# Side-chain variants of a minibinder against a Legionella DUF4332 protein

The starting design is a 93-residue minibinder that rests its second and fourth helices against a mostly helical patch of a DUF4332 domain-containing protein from Legionella.

Target sequence: MYKLSKLENIGVKFAALLLEAGIEDQEQLLDFCRLRNKRLELAQKTGINPKLIYKWTIEADLARITGIGGEYAELLQYCDIDSVQTLAVMDAEKLQQILEDENKKTKLVRHLPSLNQIETWIAQAKKLPPVVEK

Starting design: SSLVAAADVASLSPEEAARYIALMKRLLRRYAQTGDLGGDPEERNIELFLERQIPVFERLAARLSGESGEYARRVLLVLRLFLREARRERAAQ

Modelled complex:
Amino acid sequence: MYKLSKLENIGVKFAALLLEAGIEDQEQLLDFCRLRNKRLELAQKTGINPKLIYKWTIEADLARITGIGGEYAELLQYCDIDSVQTLAVMDAEKLQQILEDENKKTKLVRHLPSLNQIETWIAQAKKLPPVVEK
Amino acid sequence: SSLVAAADVASLSPEEAARYIALMKRLLRRYAQTGDLGGDPEERNIELFLERQIPVFERLAARLSGESGEYARRVLLVLRLFLREARRERAAQ
Repeated sequence: MYKLSKLENIGVKFAALLLEAGIEDQEQLLDFCRLRNKRLELAQKTGINPKLIYKWTIEADLARITGIGGEYAELLQYCDIDSVQTLAVMDAEKLQQILEDENKKTKLVRHLPSLNQIETWIAQAKKLPPVVEK
Repeated sequence: SSLVAAADVASLSPEEAARYIALMKRLLRRYAQTGDLGGDPEERNIELFLERQIPVFERLAARLSGESGEYARRVLLVLRLFLREARRERAAQ
């Protein structure tokens, strides 16, 4: 898991606010923000919109899967795939088509994931415990 | 100015160090929100300011324990983040 400032949508300002609050990377973000009351606590402490903290928490959850970086995690979220549990039950071919259709609109990624990459993601997702409270 | 030089860190009392950590947290939060550290002309060169303050907070983080040490370490991480980004922006010009 890479440092928080490497997330596509976080940027330097938000990364600094999270660092000040003691959150240094996606793993720490996920560990703290997995609980709804903790996301609200962080929002109050930093002045960051709690919906944005939740978005980043979902991205950190998906990033537990090897090969899912910030761009792919954001694309998956745009497709309403907002947890490893949701990903774990997807059909790989249907998911590939959903990602292709969404990326034509959003251009979030330069290269769509291959079917083999998606199959690998789903296999990993099936092995991961659910951690995020909505 | 109210900025501490690295050579002077050893002479700070624990209370003075805590106040300085709090001051730096406020300056860096302002910079994050506005792109400006304040009106002080000597602080207009953000890269130089960051370069000078990193060794200060390296020393504070190494010498302080408990809560103050943790806060000094967090400030240090923010300083390094901002310096890396400032250098990246300059290199892109």

On binder helix 4, L77, V78, L81 and F82 cover a nonpolar surface formed by target V12, A15, A16 and L19, while binder R73 pairs with target E24. Helix 2 reaches target K13 and E20.

All structures and binding effects here are a model's predictions, plausible but unmeasured. Each trial mutates the parent sequence, meaning the best binder so far, and is compared with it.

## Trial 1: A32→Y

Binder A32, on helix 2, lies against target K13. Tyrosine here is predicted to destabilize the complex. The variant has no reliable bound pose, perhaps because the ring is too bulky for the space.

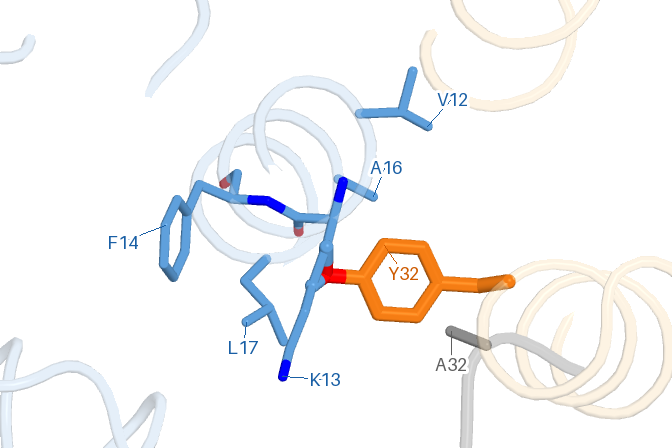
A32→Y near target V12, K13, F14, A16 and L17, with the old side chain gray, the new one orange and target residues blue. Only one of the repeated predictions is pictured each time, with dashes for its possible hydrogen bonds; some don't hold up in repeat predictions, and the text doesn't count them.

## Trial 2: R29→N and F82→S

Binder R29 forms a salt bridge with target E20, and binder F82 covers target V12 and A16. Predicted affinity is lower, and the binder's placement becomes uncertain. Losing either the charge pair or the nonpolar cover could be responsible.

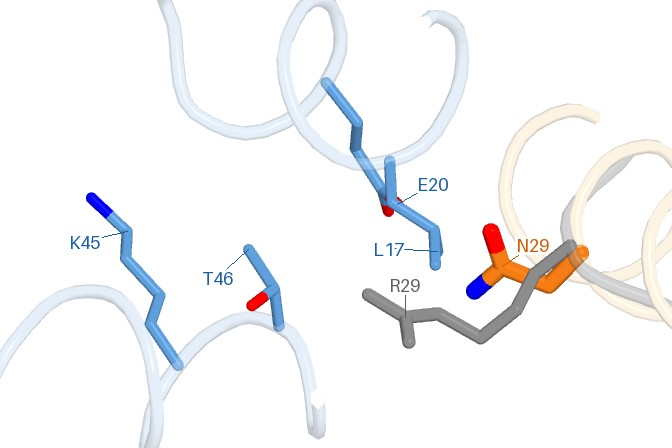
R29→N, overlaid on the parent's pose, with target L17, E20, K45 and T46.

## Trial 3: T34→S and F82→L

T34, on binder helix 2, has no lasting target contact, whereas F82 meets target V12 and A16. The predicted effect is negative, with no dependable pose. Leucine may fill the ring's space poorly, though T34→S could also contribute.

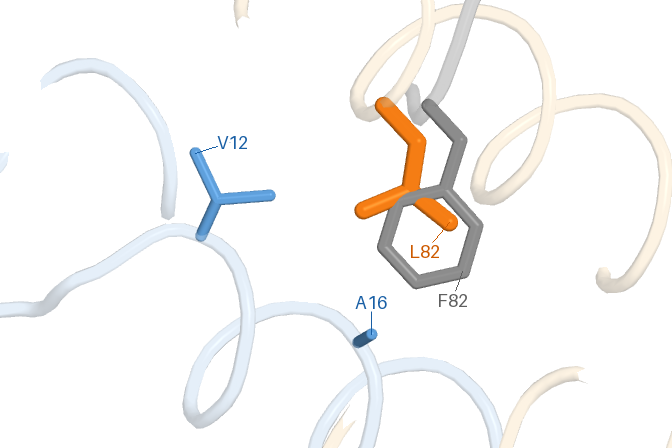
F82→L with target V12 and A16.

## Trial 4: R74→K and V78→K

Binder R74 hydrogen-bonds to the backbone of target E20 and leans on G22; binder V78 touches target A16 and L19. The lysines are predicted to destabilize the complex, and no clear pose emerges. Lysine may reproduce arginine's hydrogen bonding poorly at 74, or bury a charge at 78.

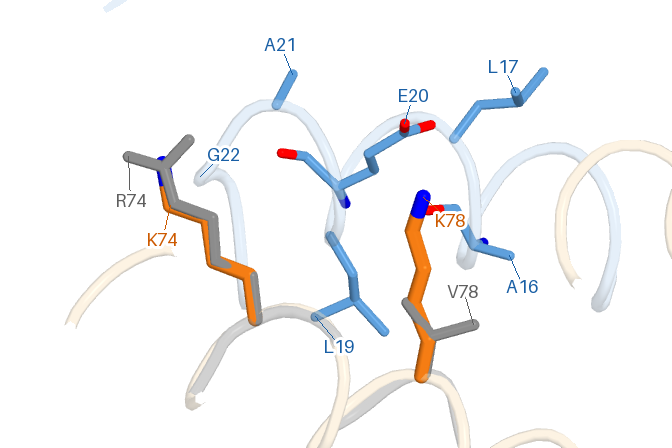
V78→K and R74→K, overlaid on the parent's pose, with target A16, L17, L19, E20, A21 and G22.

## Trial 5: R29→F and F82→R

The arginine paired with target E20 and the phenylalanine over target V12 and A16 trade places. Predicted affinity is lower, and the binding geometry is unresolved. Each side chain probably faces the other's preferred surroundings: a ring beside a carboxylate, a charge beside hydrocarbon.

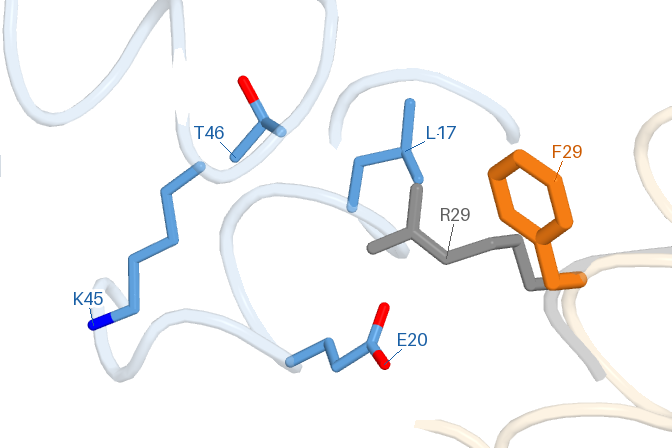
R29→F, overlaid on the parent's pose, with target L17, E20, K45 and T46.

## Trial 6: A32→D and R74→K

Binder A32 touches target K13, and binder R74 holds the target backbone at E20. Together these mutations have a negative predicted effect. Aspartate might in principle pair with K13, but there is no trustworthy pose to show it, and either mutation could be the cause.

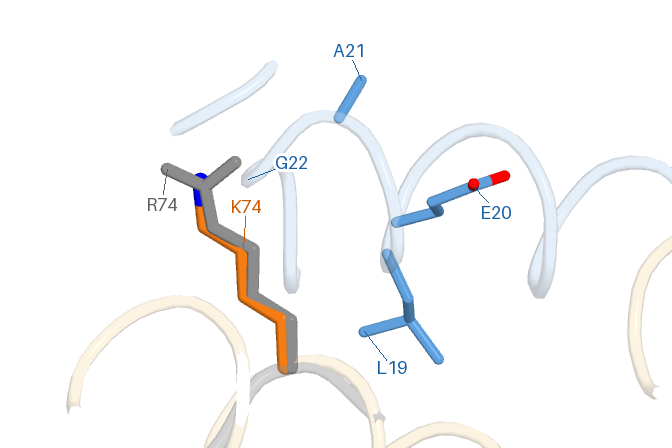
R74→K, overlaid on the parent's pose, with target L19, E20, A21 and G22.

## Trial 7: A32→I

The alanine against target K13 now becomes a branched, nonpolar residue. Predicted affinity is far higher, and this variant becomes the parent sequence.

I32 nestles against target K13, A16 and L17, and a backbone hydrogen bond links it to K13. Isoleucine appears to fill space that alanine leaves empty, without tyrosine's bulk or aspartate's charge.

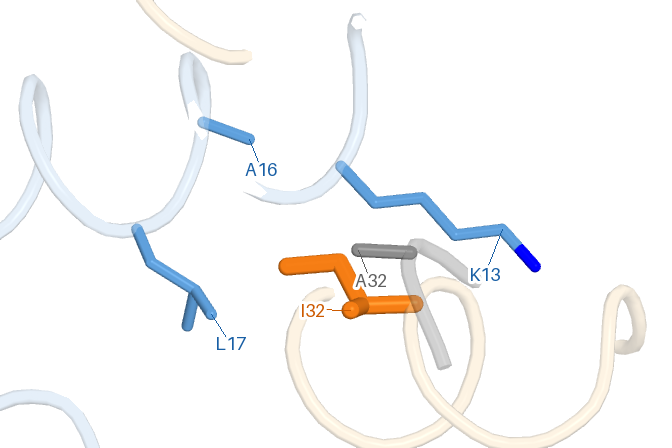
A32→I with target K13, A16 and L17.

## Trial 8: R29→E and R74→V

In the new parent sequence, R29 pairs with target E20, lies along L17 and hydrogen-bonds to the K45 backbone. Binder R74 still meets target E20 and G22. The mutations are predicted to destabilize the complex severely, leaving no credible pose. Glutamate probably repels E20, and valine's side chain cannot donate a hydrogen bond.

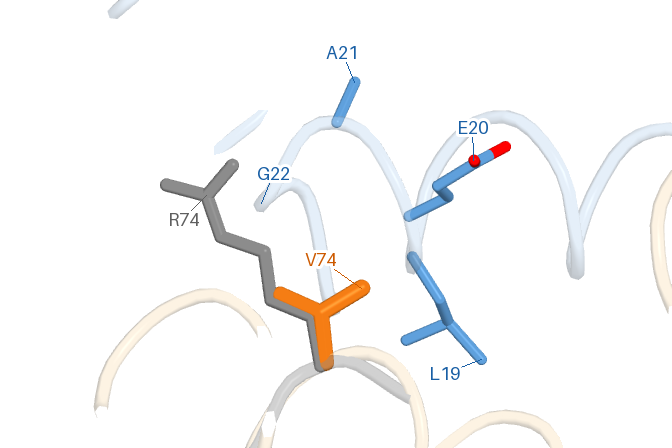
R74→V, overlaid on the parent's pose, with target L19, E20, A21 and G22.

## Trial 9: S68→D

S68, on binder helix 4, makes no persistent contact with the target. Predicted affinity is essentially unchanged, so serine stays. Aspartate also remains clear of the target, which likely explains why its charge matters little.

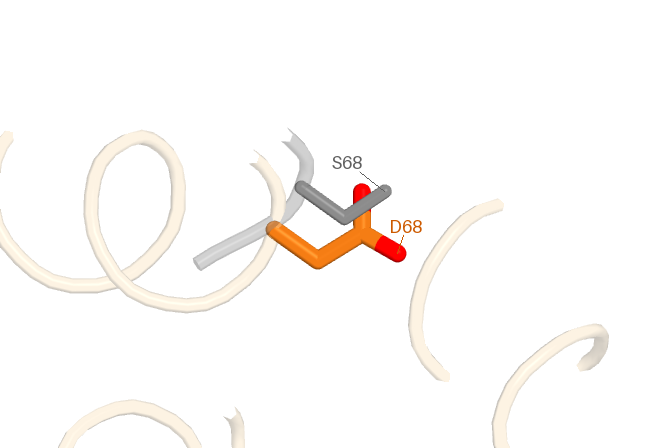
S68→D, with no target residue close enough to draw.

## Trial 10: R84→P

R84 also sits on binder helix 4 without a regular partner on the target. Proline is predicted to stabilize the complex and joins I32 in the parent sequence.

P84 does not engage the target either, but binder L81 gains contact with target Y2, while binder I32 loses its backbone hydrogen bond to target K13. Proline tends to bend or end helices, so it may shift how this one sits.

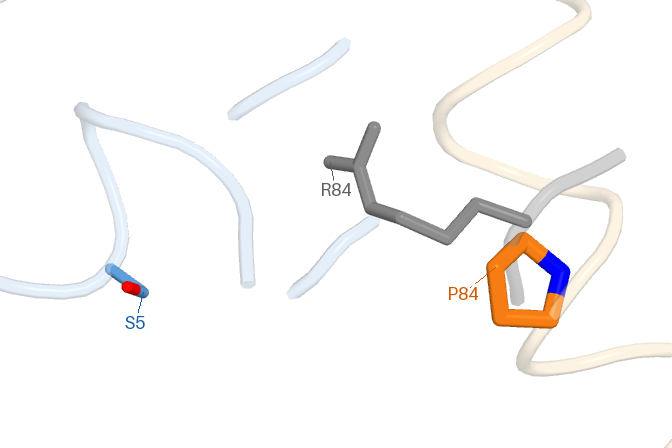
R84→P with target S5.

## Trial 11: S68→D

The same mutation of the noncontacting S68 is now made with P84 present. Its predicted effect is again neutral, and it is not kept. D68 still finds no partner on the target.

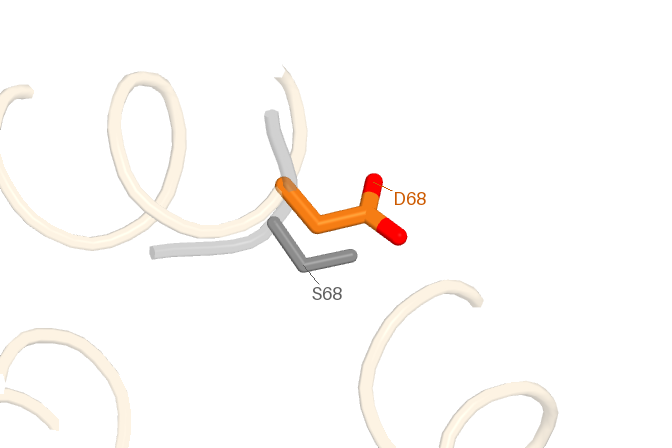
S68→D, with no target residue within drawing range.

## Trial 12: E85→N

E85, on binder helix 4, only grazes target V12. With asparagine, predicted affinity is far lower, and the binder cannot be placed reliably. So faint a contact does not explain the loss. Asparagine's weak helix preference, directly after P84, is one possible cause.

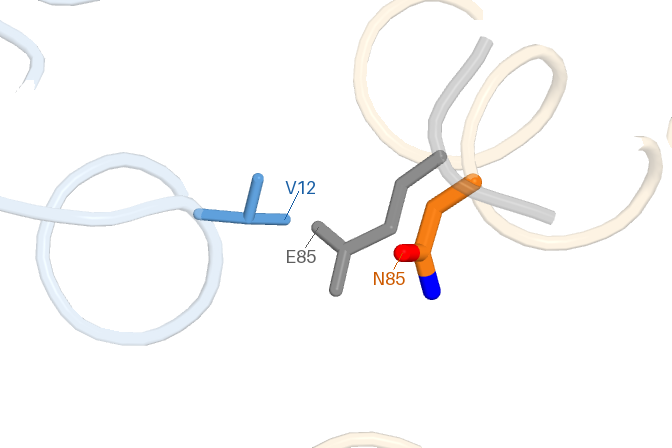
E85→N with target V12.

## Trial 13: K25→R and I32→A

K25, on binder helix 2, just brushes target E20, while binder I32 spans target K13, A16 and L17. The predicted effect is negative.

R25 gains a salt bridge to target E20, but A32 reaches only L17. Binder R29 also loses target L17, and binder L81 loses target Y2. Given trial 7, the lost isoleucine packing probably outweighs the new charge pair.

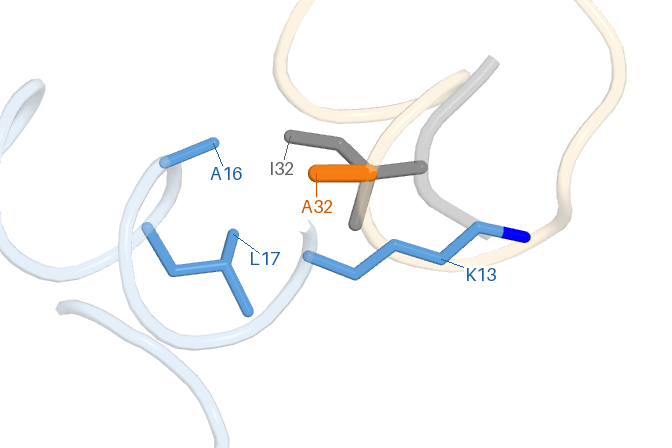
I32→A with target K13, A16 and L17.

## Trial 14: R74→N

Binder R74 bonds to the backbone of target E20 and rests on G22, though it lies near the target's similarly charged K45. Asparagine is predicted to destabilize the complex greatly, and no convincing pose remains. The shorter side chain likely cannot reach that backbone, whatever repulsion it relieves.

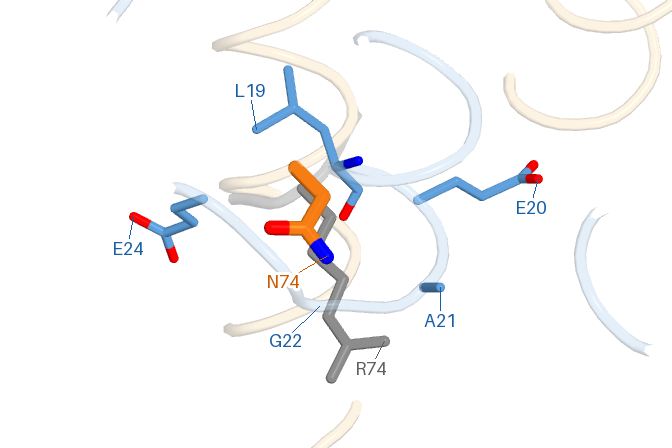
R74→N, overlaid on the parent's pose, with target L19, E20, A21, G22 and E24.

## Trial 15: R29→E

This mutation reverses the charge that meets target L17, E20 and the K45 backbone, with binder R74 left intact. The predicted effect is strongly negative, and the pose is undetermined. R29→E thus suffices for a large loss, plausibly by turning attraction to E20 into repulsion.

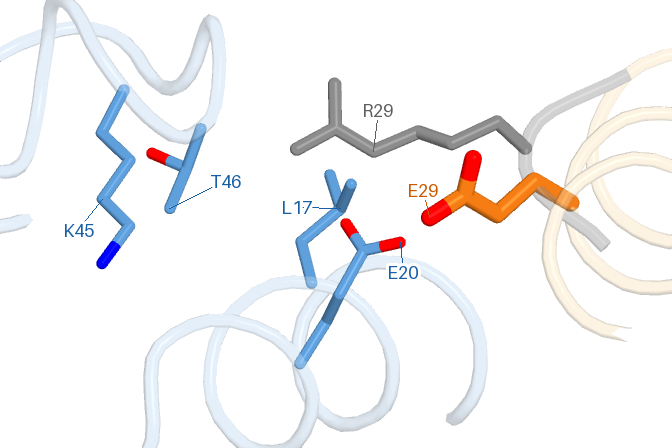
R29→E, overlaid on the parent's pose, with target L17, E20, K45 and T46.

## Trial 16: K25→R and L27→K

On binder helix 2, K25 skims target E20 and L27 has no sustained target contact. Predicted affinity is higher, and both mutations enter the parent sequence.

R25 still only skims E20, without the salt bridge of trial 13, and K27 stays out of the interface. The contacts do not account for the gain, and neither mutation can be credited alone.

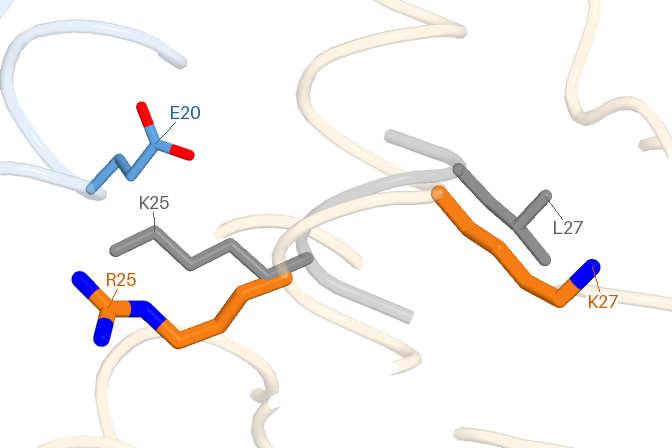
K25→R and L27→K with target E20.

## The resulting design

The best variant carries K25→R, L27→K, A32→I and R84→P. Its interface is modelled with confidence, and its predicted affinity is far higher than the starting design's.

Final sequence: SSLVAAADVASLSPEEAARYIALMRRKLRRYIQTGDLGGDPEERNIELFLERQIPVFERLAARLSGESGEYARRVLLVLRLFLPEARRERAAQ

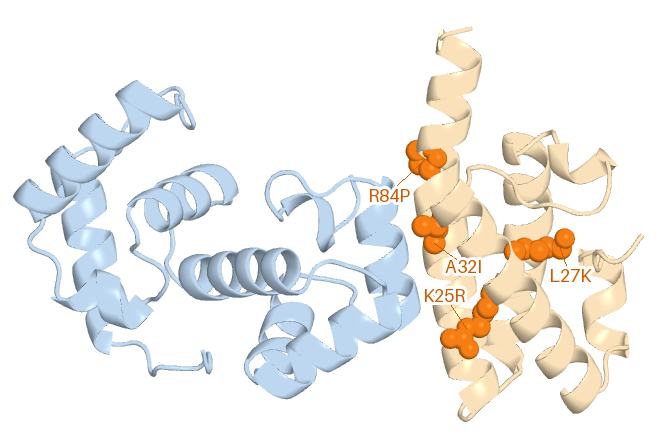
The final complex, with the target pale blue, the binder pale orange and side chains that differ from the start as orange spheres.

## What this target wants from a binder

The predictions favor nonpolar packing flanked by arginines. At binder position 32, a medium-sized aliphatic side chain, isoleucine, suits target K13, A16 and L17. Binder L77, L81 and F82 together cover target V12, A15, A16 and L19, with L81 also reaching Y2.

Around that patch, the predictions favor arginine at binder position 29, for target E20 and the K45 backbone, and at 74, for the E20 backbone. Binder R73 pairs with target E24, although its role, like those of L77 and L81, rests on modelled contacts alone. Away from direct contact, proline at 84 is favored, as is the combination of R25 and K27.

The single mutations to avoid, by prediction, are glutamate at 29, tyrosine at 32, and asparagine at 74 or 85. Replacing F82 or placing a charge at 32 or 78 also looks unfavorable, though that evidence comes only from paired mutations.